The target is a bAvd-like domain-containing protein from Desulfobacterales: MAKYEHLPIYKKAFELNVYFETIVRGFSRYHKYSLGTELRTSARDAVQLIIRANNTRDKNPILLELREHLEKIKLTIRLCKEVKAFNNFNSFQVAFNLVSDISRQNEGWLKSLRLKKQ

The starting binder is a nanobody (VHH): QVQLQESGGGLVQAGGSLRLSCAASGTTSSIYVAGWYRQAPGKEREFVATIFLSGVTFYADSVKGRFTISRDNAKNTVYLQMNSLKPEDTAVYYCAVQLLGRPSKEYWGQGTQVTVSS

In silico complex, binder last:
Amino acid sequence: MAKYEHLPIYKKAFELNVYFETIVRGFSRYHKYSLGTELRTSARDAVQLIIRANNTRDKNPILLELREHLEKIKLTIRLCKEVKAFNNFNSFQVAFNLVSDISRQNEGWLKSLRLKKQ
Amino acid sequence: QVQLQESGGGLVQAGGSLRLSCAASGTTSSIYVAGWYRQAPGKEREFVATIFLSGVTFYADSVKGRFTISRDNAKNTVYLQMNSLKPEDTAVYYCAVQLLGRPSKEYWGQGTQVTVSS
């Protein structure tokens, strides 16, 4: 098991990937290969950024990139709700809350790096 | 038919504890993700806590540190341990689940009343 697999933020981002793979199966064909692909691909990218941050000494630029990426994922989730790509209330809520929690952990990581410099 | 049996609500004094249960029956499928939501009079339904089959959890800020979500997979049951209860926690609490084999379908309990007196 790689060192990054013990990070709380990694575990949640990996769960987000599993969740999107799971719920996109229920998307209509029209949305599955458009918004669905965007959800799945962006969740993959978030995990890669976390792995890269773990493997890099100067983590701050990577975590700032992750911050902006997570905001993009939130936008895509909201769009899926608006166009009814999500089939139910629970899928939107679970997805949005999970991404929001990952965002809070990323902000905590950024804060910890700033405090170490002080 | 899949049925959710909620239990454990009631009247409790501020500072007290309650444990809510949500048991899924009528299926051989495991709970993939479960959540608790609550709705106070005159307010919108709000997120409380989520747990995945993997054990990943997350909580609303208002309950973090006081509430604990857990699961017993052998009983296909999810719990919400509520400690240090406040009058602001008074609401109808709803369990919502997605099953592993049918991720696009969500199931909701009928709700259980929790009343916290000062």
């Amino acid at each position: 098991m790689a060192k990054y697999e013990h990070l709380p933020i990694y575990k949640k981002a990996f769960e987000l990937n599993v969740y999107f793979e799971t719920i996109v199966r229920g998307f209509s064909r029209y949305h599955k290969y458009s918004l669905g692909t965007e959800l799945r691909t962006s969740a993959r990218d978030a995990v890669q950024l976390i792995i890269r941050a773990n493997n890099t000494r100067d983590k701050n630029p990577i975590l700032l990139e992750l911050r902006e990426h997570l905001e993009k994922i939130k936008l895509t989730i909201r769009l899926c709700k608006e166009v009814k790509a999500f089939n139910n209330f629970n899928s939107f809520q679970v997805a949005f809350n999970l991404v929001s929690d990952i965002s809070r952990q990323n902000e905590g990581w950024l804060k910890s790096l700033r405090l170490k410099k002080q | 038919q899949v049925q959710l049996q909620e239990s454990g609500g009631g009247l409790v004094q501020a500072g007290g504890s309650l444990r809510l249960s949500c048991a899924a029956s009528g299926t051989t499928s495991s709970i993939y993700v479960a959540g608790w939501y609550r709705q106070a009079p005159g307010k919108e339904r709000e997120f409380v806590a989520t747990i995945f089959l993997s054990g990943v959890t997350f909580y609303a800020d208002s309950v973090k540190g006081r509430f604990t979500i857990s699961r017993d997979n052998a009983k296909n049951t999810v719990y919400l341990q509520m400690n240090s209860l406040k009058p602001e926690d008074t609401a109808v609490y709803y369990c919502a689940v997605q099953l592993l084999g049918r991720p696009s379908k969500e199931y909701w309990g009928q709700g259980t009343q929790v009343t916290v007196s000062s």

The site is mostly helical. One stretch of the target presents Glu15, Tyr19 and Thr22. Another runs from loop residue Asn88 through Phe89, Asn90, Val94 and Leu98 to Asp101. The nanobody meets them with its three CDR loops and part of its framework. Residues are numbered sequentially along each chain, not by an antibody scheme. All structures and effects described here come from computation, and none has been measured in an experiment.

## Round 1: Tyr32Asp and Ser104Asn

What happens when Tyr32Asp in CDR1 is paired with Ser104Asn in CDR3? The binder's Tyr32 rests against target Tyr19 and Thr22, while Ser104 makes a backbone hydrogen bond to target Asn88.

The pair ranks far lower than the start, and no reliable binding position emerges. Trading an aromatic ring for a small charged group may remove useful packing, but the two replacements cannot be judged separately.

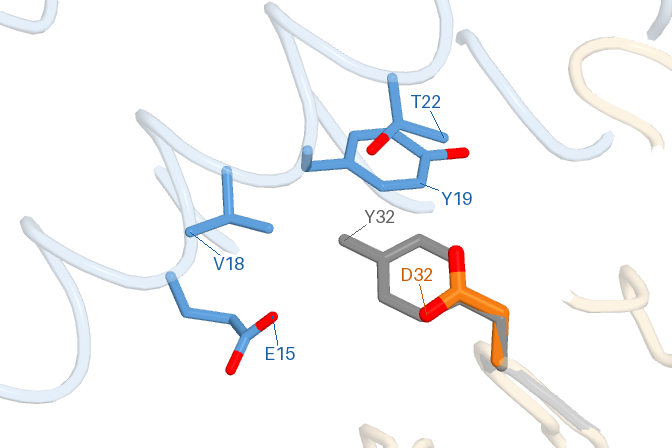
Tyr32Asp near Glu15, Tyr19 and Thr22, with the old side chain gray, the new one orange and target residues blue. Throughout, dashed lines are the polar contacts of just the one model drawn; the discussion ignores those that don't recur across predictions.

## Round 2: Phe52Leu

How does Phe52Leu in CDR2 fare? The binder's phenylalanine sits among target Glu15, Tyr19, Val94 and Leu98, spanning both stretches of the site.

The variant is predicted to bind worse. Leucine keeps only the Glu15 contact, and nearby packing shifts, with the binder's Val33 moving from target Val94 to Tyr19. Leucine is hydrophobic too, but probably lacks the reach and flat face to fill this space.

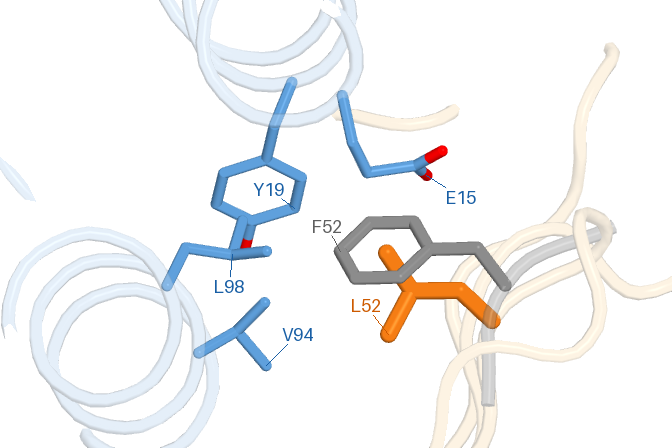
Phe52Leu with target Glu15, Tyr19, Val94 and Leu98.

## Round 3: Leu100Arg and Pro103Phe

What do Leu100Arg and Pro103Phe do together in CDR3? The binder's Leu100 has no consistent partner on the target, and Pro103 lies against target Thr22.

This design ranks higher and becomes the best so far, so both replacements carry forward. Arg100 also finds no lasting partner. Phe103 keeps the Thr22 contact and adds a backbone hydrogen bond to target Asn88, while the binder's Gln98 loses its bond to Asn90. Removing proline may let the loop settle differently, though neither replacement can take the credit alone.

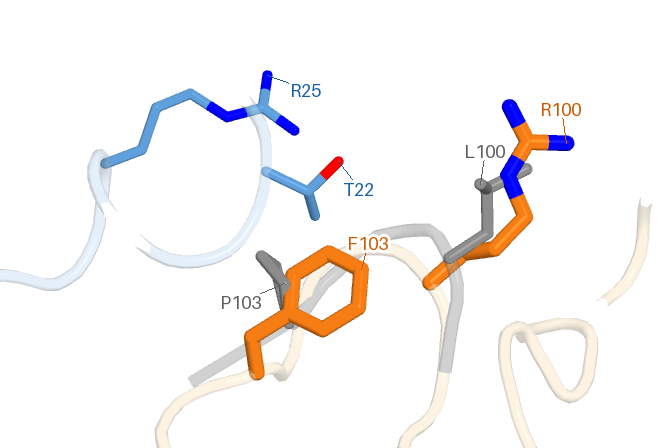
Pro103Phe and Leu100Arg with target Thr22 and Arg25.

## Round 4: Phe52Trp

What is the effect of Phe52Trp? It puts a larger ring system where the binder's phenylalanine touches target Glu15, Tyr19, Val94 and Leu98.

The replacement is predicted to be very harmful, leaving the complex without a dependable model. Tryptophan is probably too bulky for the space between these residues.

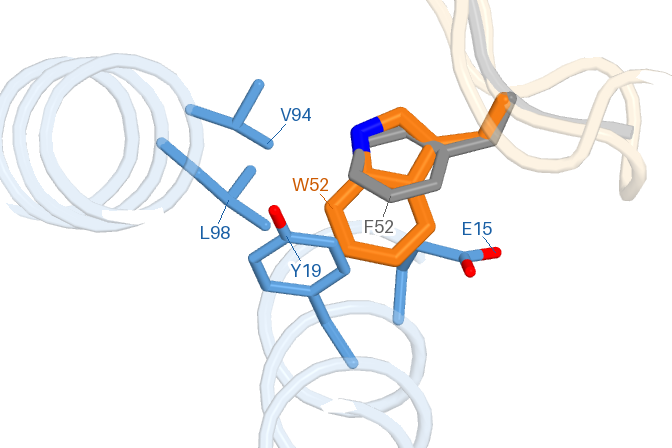
Phe52Trp beside target Glu15, Tyr19, Val94 and Leu98.

## Round 5: Phe52Tyr

How does the target respond to Phe52Tyr? This adds just a hydroxyl to the binder ring that contacts target Glu15, Tyr19, Val94 and Leu98.

The design ranks far lower, and its placement on the target is uncertain. A buried hydroxyl needs both room and a hydrogen-bond partner, and this largely nonpolar pocket may offer neither.

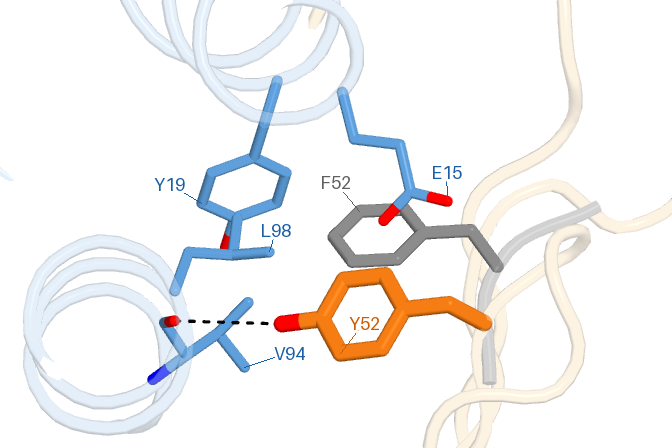
Phe52Tyr among target Glu15, Tyr19, Val94 and Leu98.

## Round 6: Glu106Asp

What follows from Glu106Asp, which shortens an acidic CDR3 side chain? The binder's Glu106 lies against target Asn88 and Asn90 and hydrogen-bonds to the Asn90 backbone.

Predicted binding improves, and Asp106 joins the best design so far. It keeps those contacts and adds hydrogen bonds to the Phe89 backbone and the Asn90 side chain. Elsewhere, a salt bridge between binder Lys64 and target Asp101 is lost. The shorter side chain seems to place its carboxylate well for the donors where the target's loop enters a helix.

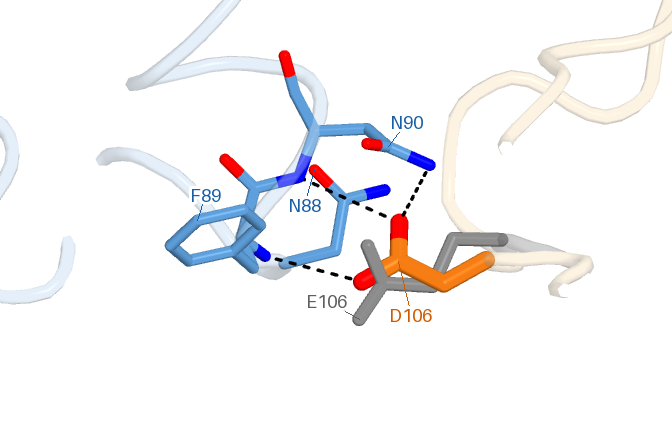
Glu106Asp with target Asn88, Phe89 and Asn90.

## Round 7: Phe52Asn and Tyr59Val

How do Phe52Asn and Tyr59Val fare together in CDR2? The binder's Phe52 fills the pocket of target Glu15, Tyr19, Val94 and Leu98, whereas Tyr59 only grazes Asp101 and Arg104.

The pair is predicted to bind much worse, with no convincing arrangement of the complex. A small polar asparagine in that pocket is a plausible cause, but Tyr59Val may contribute.

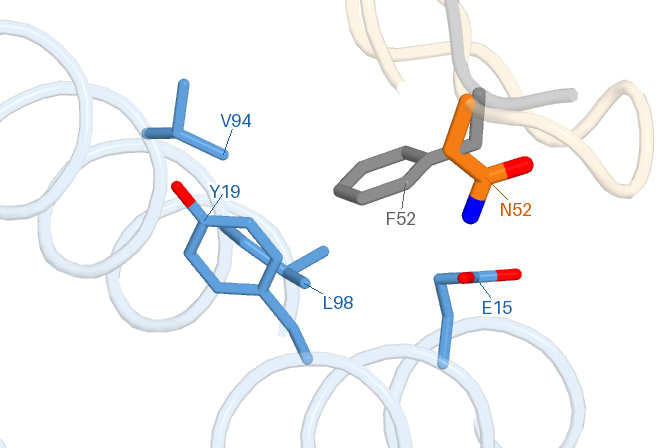
Phe52Asn with target Glu15, Tyr19, Val94 and Leu98.

## Round 8: Tyr32Phe

What does Tyr32Phe, the removal of a hydroxyl, do? In the best design so far, the binder's Tyr32 hydrogen-bonds to target Glu15 and leans on Tyr19.

The variant ranks lower. Phe32 touches Tyr19 and Thr22, but the bond to Glu15 is gone. This suggests that tyrosine's polar tip adds something that a plain ring of similar size does not supply.

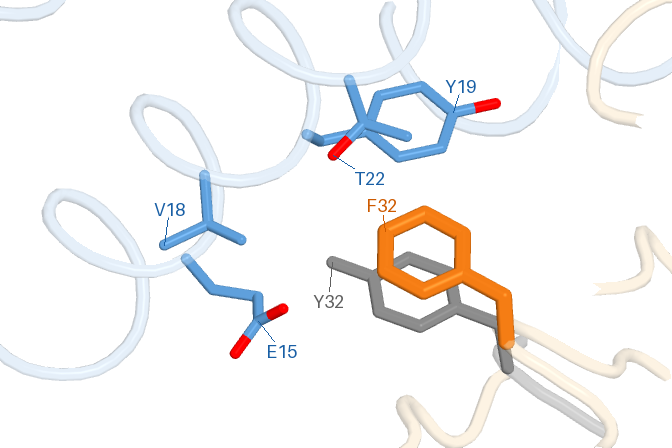
Tyr32Phe near target Glu15, Val18, Tyr19 and Thr22.

## Round 9: Tyr32Trp and Phe103Ile

What comes of combining Tyr32Trp with Phe103Ile? The binder's Tyr32 engages target Glu15 and Tyr19, while Phe103 touches Thr22 and bonds through its backbone to Asn88.

The pair is predicted to be harmless, but brings no gain and is not kept. Trp32 spreads over target Tyr19, Thr22 and Ile23, Ile103 contacts Thr22 and Ile23, and binder Val33 reaches Tyr19. Broader packing may make up for the lost hydrogen bonds to Glu15 and Asn88, although one replacement could be masking the other's effect.

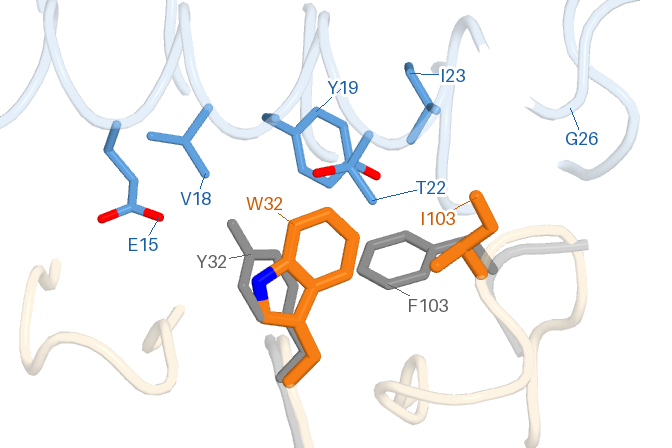
Tyr32Trp and Phe103Ile with target Glu15, Tyr19, Thr22 and Ile23.

## Round 10: Phe52Tyr

What does Phe52Tyr do now that Asp106 is in place? The binder's phenylalanine still contacts target Glu15, Tyr19, Val94 and Leu98.

Once more the design ranks far lower and yields no trustworthy complex. The change in CDR3 apparently does nothing to make this pocket accept a hydroxyl.

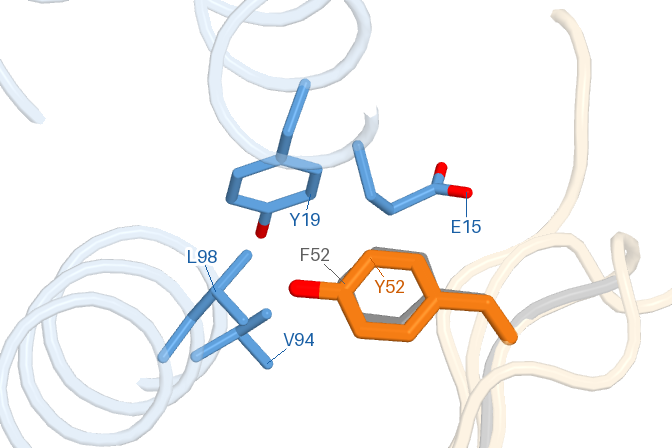
Phe52Tyr beside target Glu15, Tyr19, Val94 and Leu98.

## Round 11: Phe52Arg

How does a positive charge, introduced by Phe52Arg, fare here? The binder's ring touches the target's acidic Glu15 as well as Tyr19, Val94 and Leu98.

Predicted binding is far worse, and the nanobody cannot be placed with confidence. Arginine could in principle pair with Glu15, but burying its charge beside valine and leucine probably costs more than that would return.

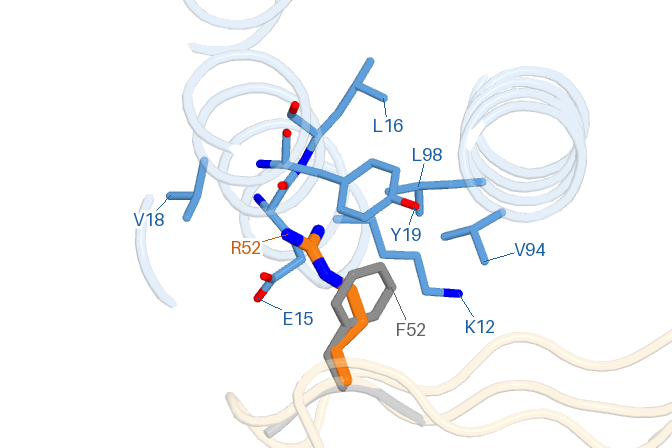
Phe52Arg with target Lys12, Glu15, Tyr19, Val94 and Leu98.

## Round 12: Asp106Ser

What happens with Asp106Ser? The binder's aspartate nestles against target Asn88 and Asn90, bonding to the Asn90 side chain and the backbone of Phe89 and Asn90.

The replacement is predicted to be harmful. Serine hydrogen-bonds to Asn88 and Asn90 but loses the bonds to the target's backbone. The binder's Phe103 also loses its bond to Asn88, and Asp61 its salt bridge to target Arg104. A hydroxyl seems unable to match a well-placed carboxylate here.

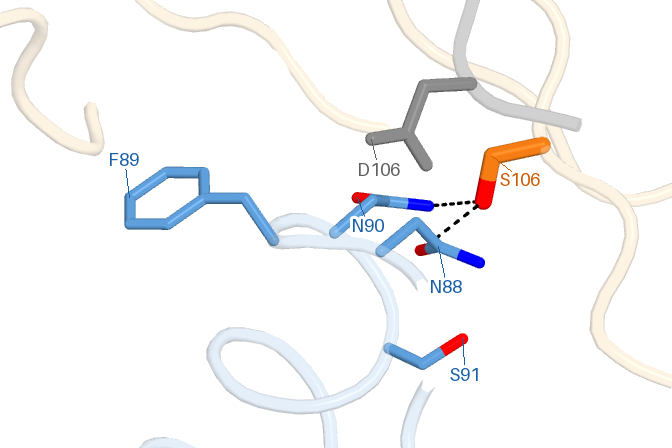
Asp106Ser with target Asn88, Phe89, Asn90 and Ser91.

## Round 13: Val33Leu

What does the extra carbon of Val33Leu do in CDR1? The binder's valine sits against target Val94.

This design ranks far lower. Leu33 touches both Tyr19 and Val94, but the framework's contacts shift: binder Tyr37 leaves target Gln93 for Asn90, Phe47 leaves Asn97, and Asp61 loses Arg104. The longer side chain may act as a wedge, gaining local contact while disturbing the wider fit.

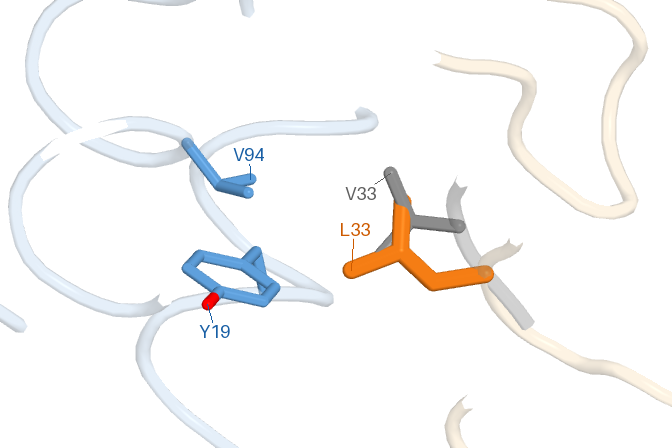
Val33Leu with target Tyr19 and Val94.

## Round 14: Phe52Ile

What about Phe52Ile? It puts a branched hydrophobic side chain where the binder's ring meets target Glu15, Tyr19, Val94 and Leu98.

The variant is predicted to bind much worse, and no credible binding mode appears. Together with the leucine result, this suggests that the pocket selects for shape as well as hydrophobicity.

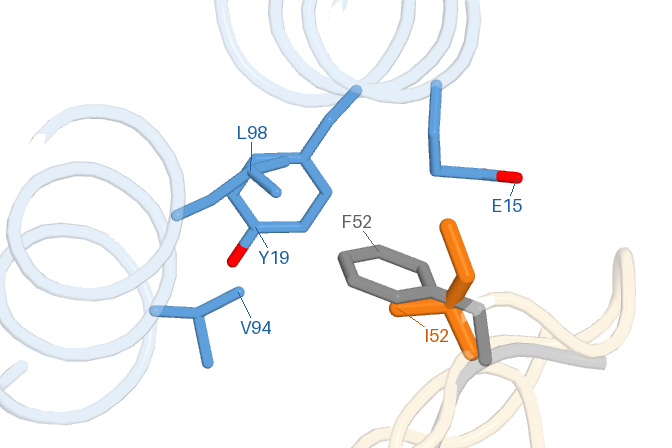
Phe52Ile among target Glu15, Tyr19, Val94 and Leu98.

## Round 15: Phe103Glu

How does Phe103Glu, an acid in place of a ring, affect CDR3? The binder's Phe103 rests on target Thr22 and makes a backbone hydrogen bond to Asn88.

The replacement is predicted to be helpful and becomes part of the best design so far. Glu103 keeps both interactions, while binder Tyr32 gains a hydrogen bond to Thr22 and Asp106 gains contact with Phe89. The ring is evidently dispensable. No salt bridge appears for Glu103, so the benefit may come from its neighbors settling more favorably.

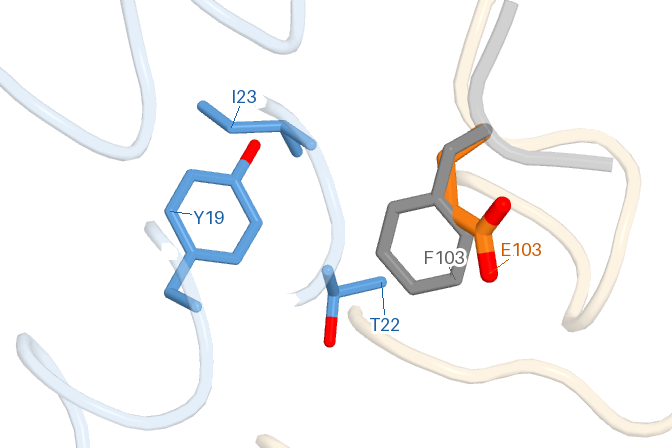
Phe103Glu near target Tyr19, Thr22 and Ile23.

## Round 16: Phe52Arg

How does Phe52Arg behave alongside Glu103? The binder's phenylalanine remains in contact with target Glu15, Tyr19, Val94 and Leu98.

It again ranks far lower, with no well-defined complex. The likely obstacle is unchanged: a long, charged side chain suits this mostly nonpolar pocket poorly.

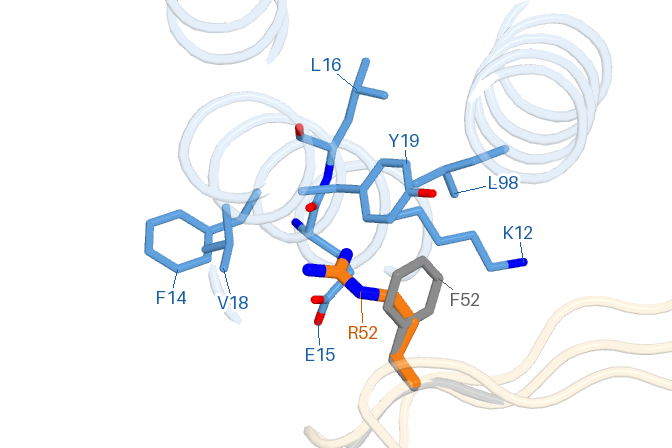
Phe52Arg beside target Lys12, Glu15, Tyr19 and Leu98.

## Round 17: Phe58Met

What is the effect of Phe58Met in CDR2? The binder's ring lies across target Asn97, Leu98 and Asp101.

The ranking is about the same, and Phe58 stays. Methionine keeps Asn97 and Leu98 but not Asp101. The binder's Thr57 gains a backbone bond to target Lys12, while the links from Asp61 to Arg104 and from Val97 to Asn90 disappear. A flexible hydrophobic side chain seems able to do much of the ring's job here.

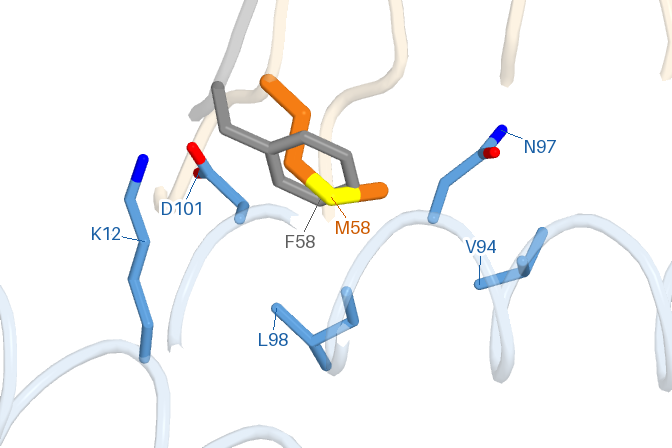
Phe58Met with target Lys12, Asn97, Leu98 and Asp101.

## Round 18: Gln98His

What does Gln98His do in CDR3? The binder's glutamine hydrogen-bonds to target Tyr19 and Ser91 and lies against Tyr19 and Asn90.

The replacement is predicted to be strongly harmful. Histidine keeps its interactions with Tyr19 and Asn90 but loses Ser91. Binder Tyr32, Val97 and Glu103 also lose hydrogen bonds, although Tyr37 and Ser104 gain some. The rigid ring probably cannot bridge the two helices as the flexible amide does.

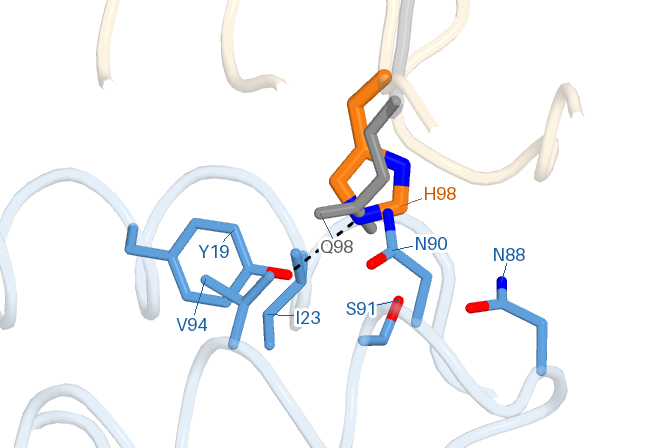
Gln98His with target Tyr19, Asn88, Asn90 and Ser91.

## Round 19: Tyr32Leu

How does Tyr32Leu fare? The binder's Tyr32 now packs against target Tyr19 and Thr22 and hydrogen-bonds to Thr22.

Predicted binding falls sharply. Leucine touches only Thr22, and binder Val97 and Asp106 lose hydrogen bonds around target Asn88 to Asn90. Since phenylalanine and tryptophan both reach Tyr19 from this position, the larger loss with leucine suggests that an aromatic ring matters.

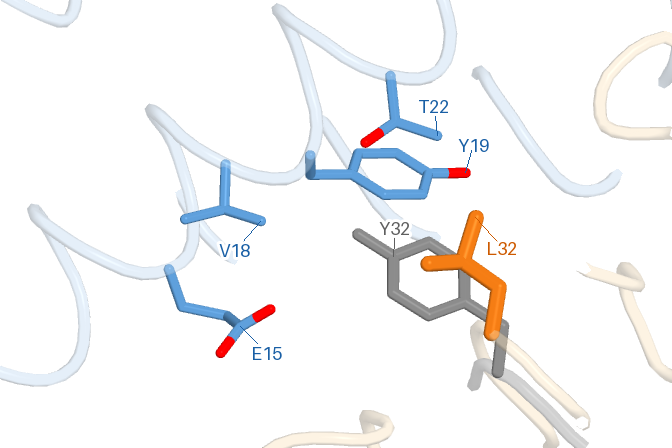
Tyr32Leu near target Glu15, Val18, Tyr19 and Thr22.

## What this target wants

The best design overall comes from round 15 and carries Leu100Arg, Pro103Glu and Glu106Asp. It ranks far higher than the start, and its interface is predicted with confidence.

Its sequence is: QVQLQESGGGLVQAGGSLRLSCAASGTTSSIYVAGWYRQAPGKEREFVATIFLSGVTFYADSVKGRFTISRDNAKNTVYLQMNSLKPEDTAVYYCAVQLRGRESKDYWGQGTQVTVSS

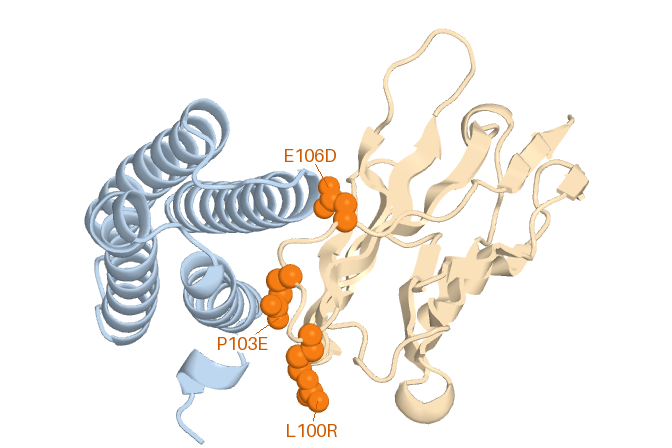
The final complex, with the target pale blue, the binder pale orange and side chains that differ from the start as orange spheres.

The predictions favor phenylalanine at binder position 52, filling the pocket of target Glu15, Tyr19, Val94 and Leu98. Every alternative tried there ranks lower. Beside it, they favor a compact valine at 33 against Val94, and tyrosine at 32, offering a ring to Tyr19 and a hydroxyl to Thr22 or Glu15. Tryptophan at 32 appears tolerable, but is seen only with another replacement.

On the polar side, they favor glutamine at binder position 98 to link target Tyr19 and Ser91, and aspartate at 106 to bond with Asn88, Asn90 and the nearby backbone. Positions 58 and 103 look more forgiving. Phenylalanine or methionine at 58 covers target Asn97 and Leu98, while glutamate at 103 outranks phenylalanine against Thr22. Arg100 has no demonstrated role of its own.

The changes to avoid, by these predictions, are any departure from the plain phenyl ring at 52, loss of the ring or hydroxyl at 32, extra bulk at 33, histidine at 98 and loss of the carboxylate at 106.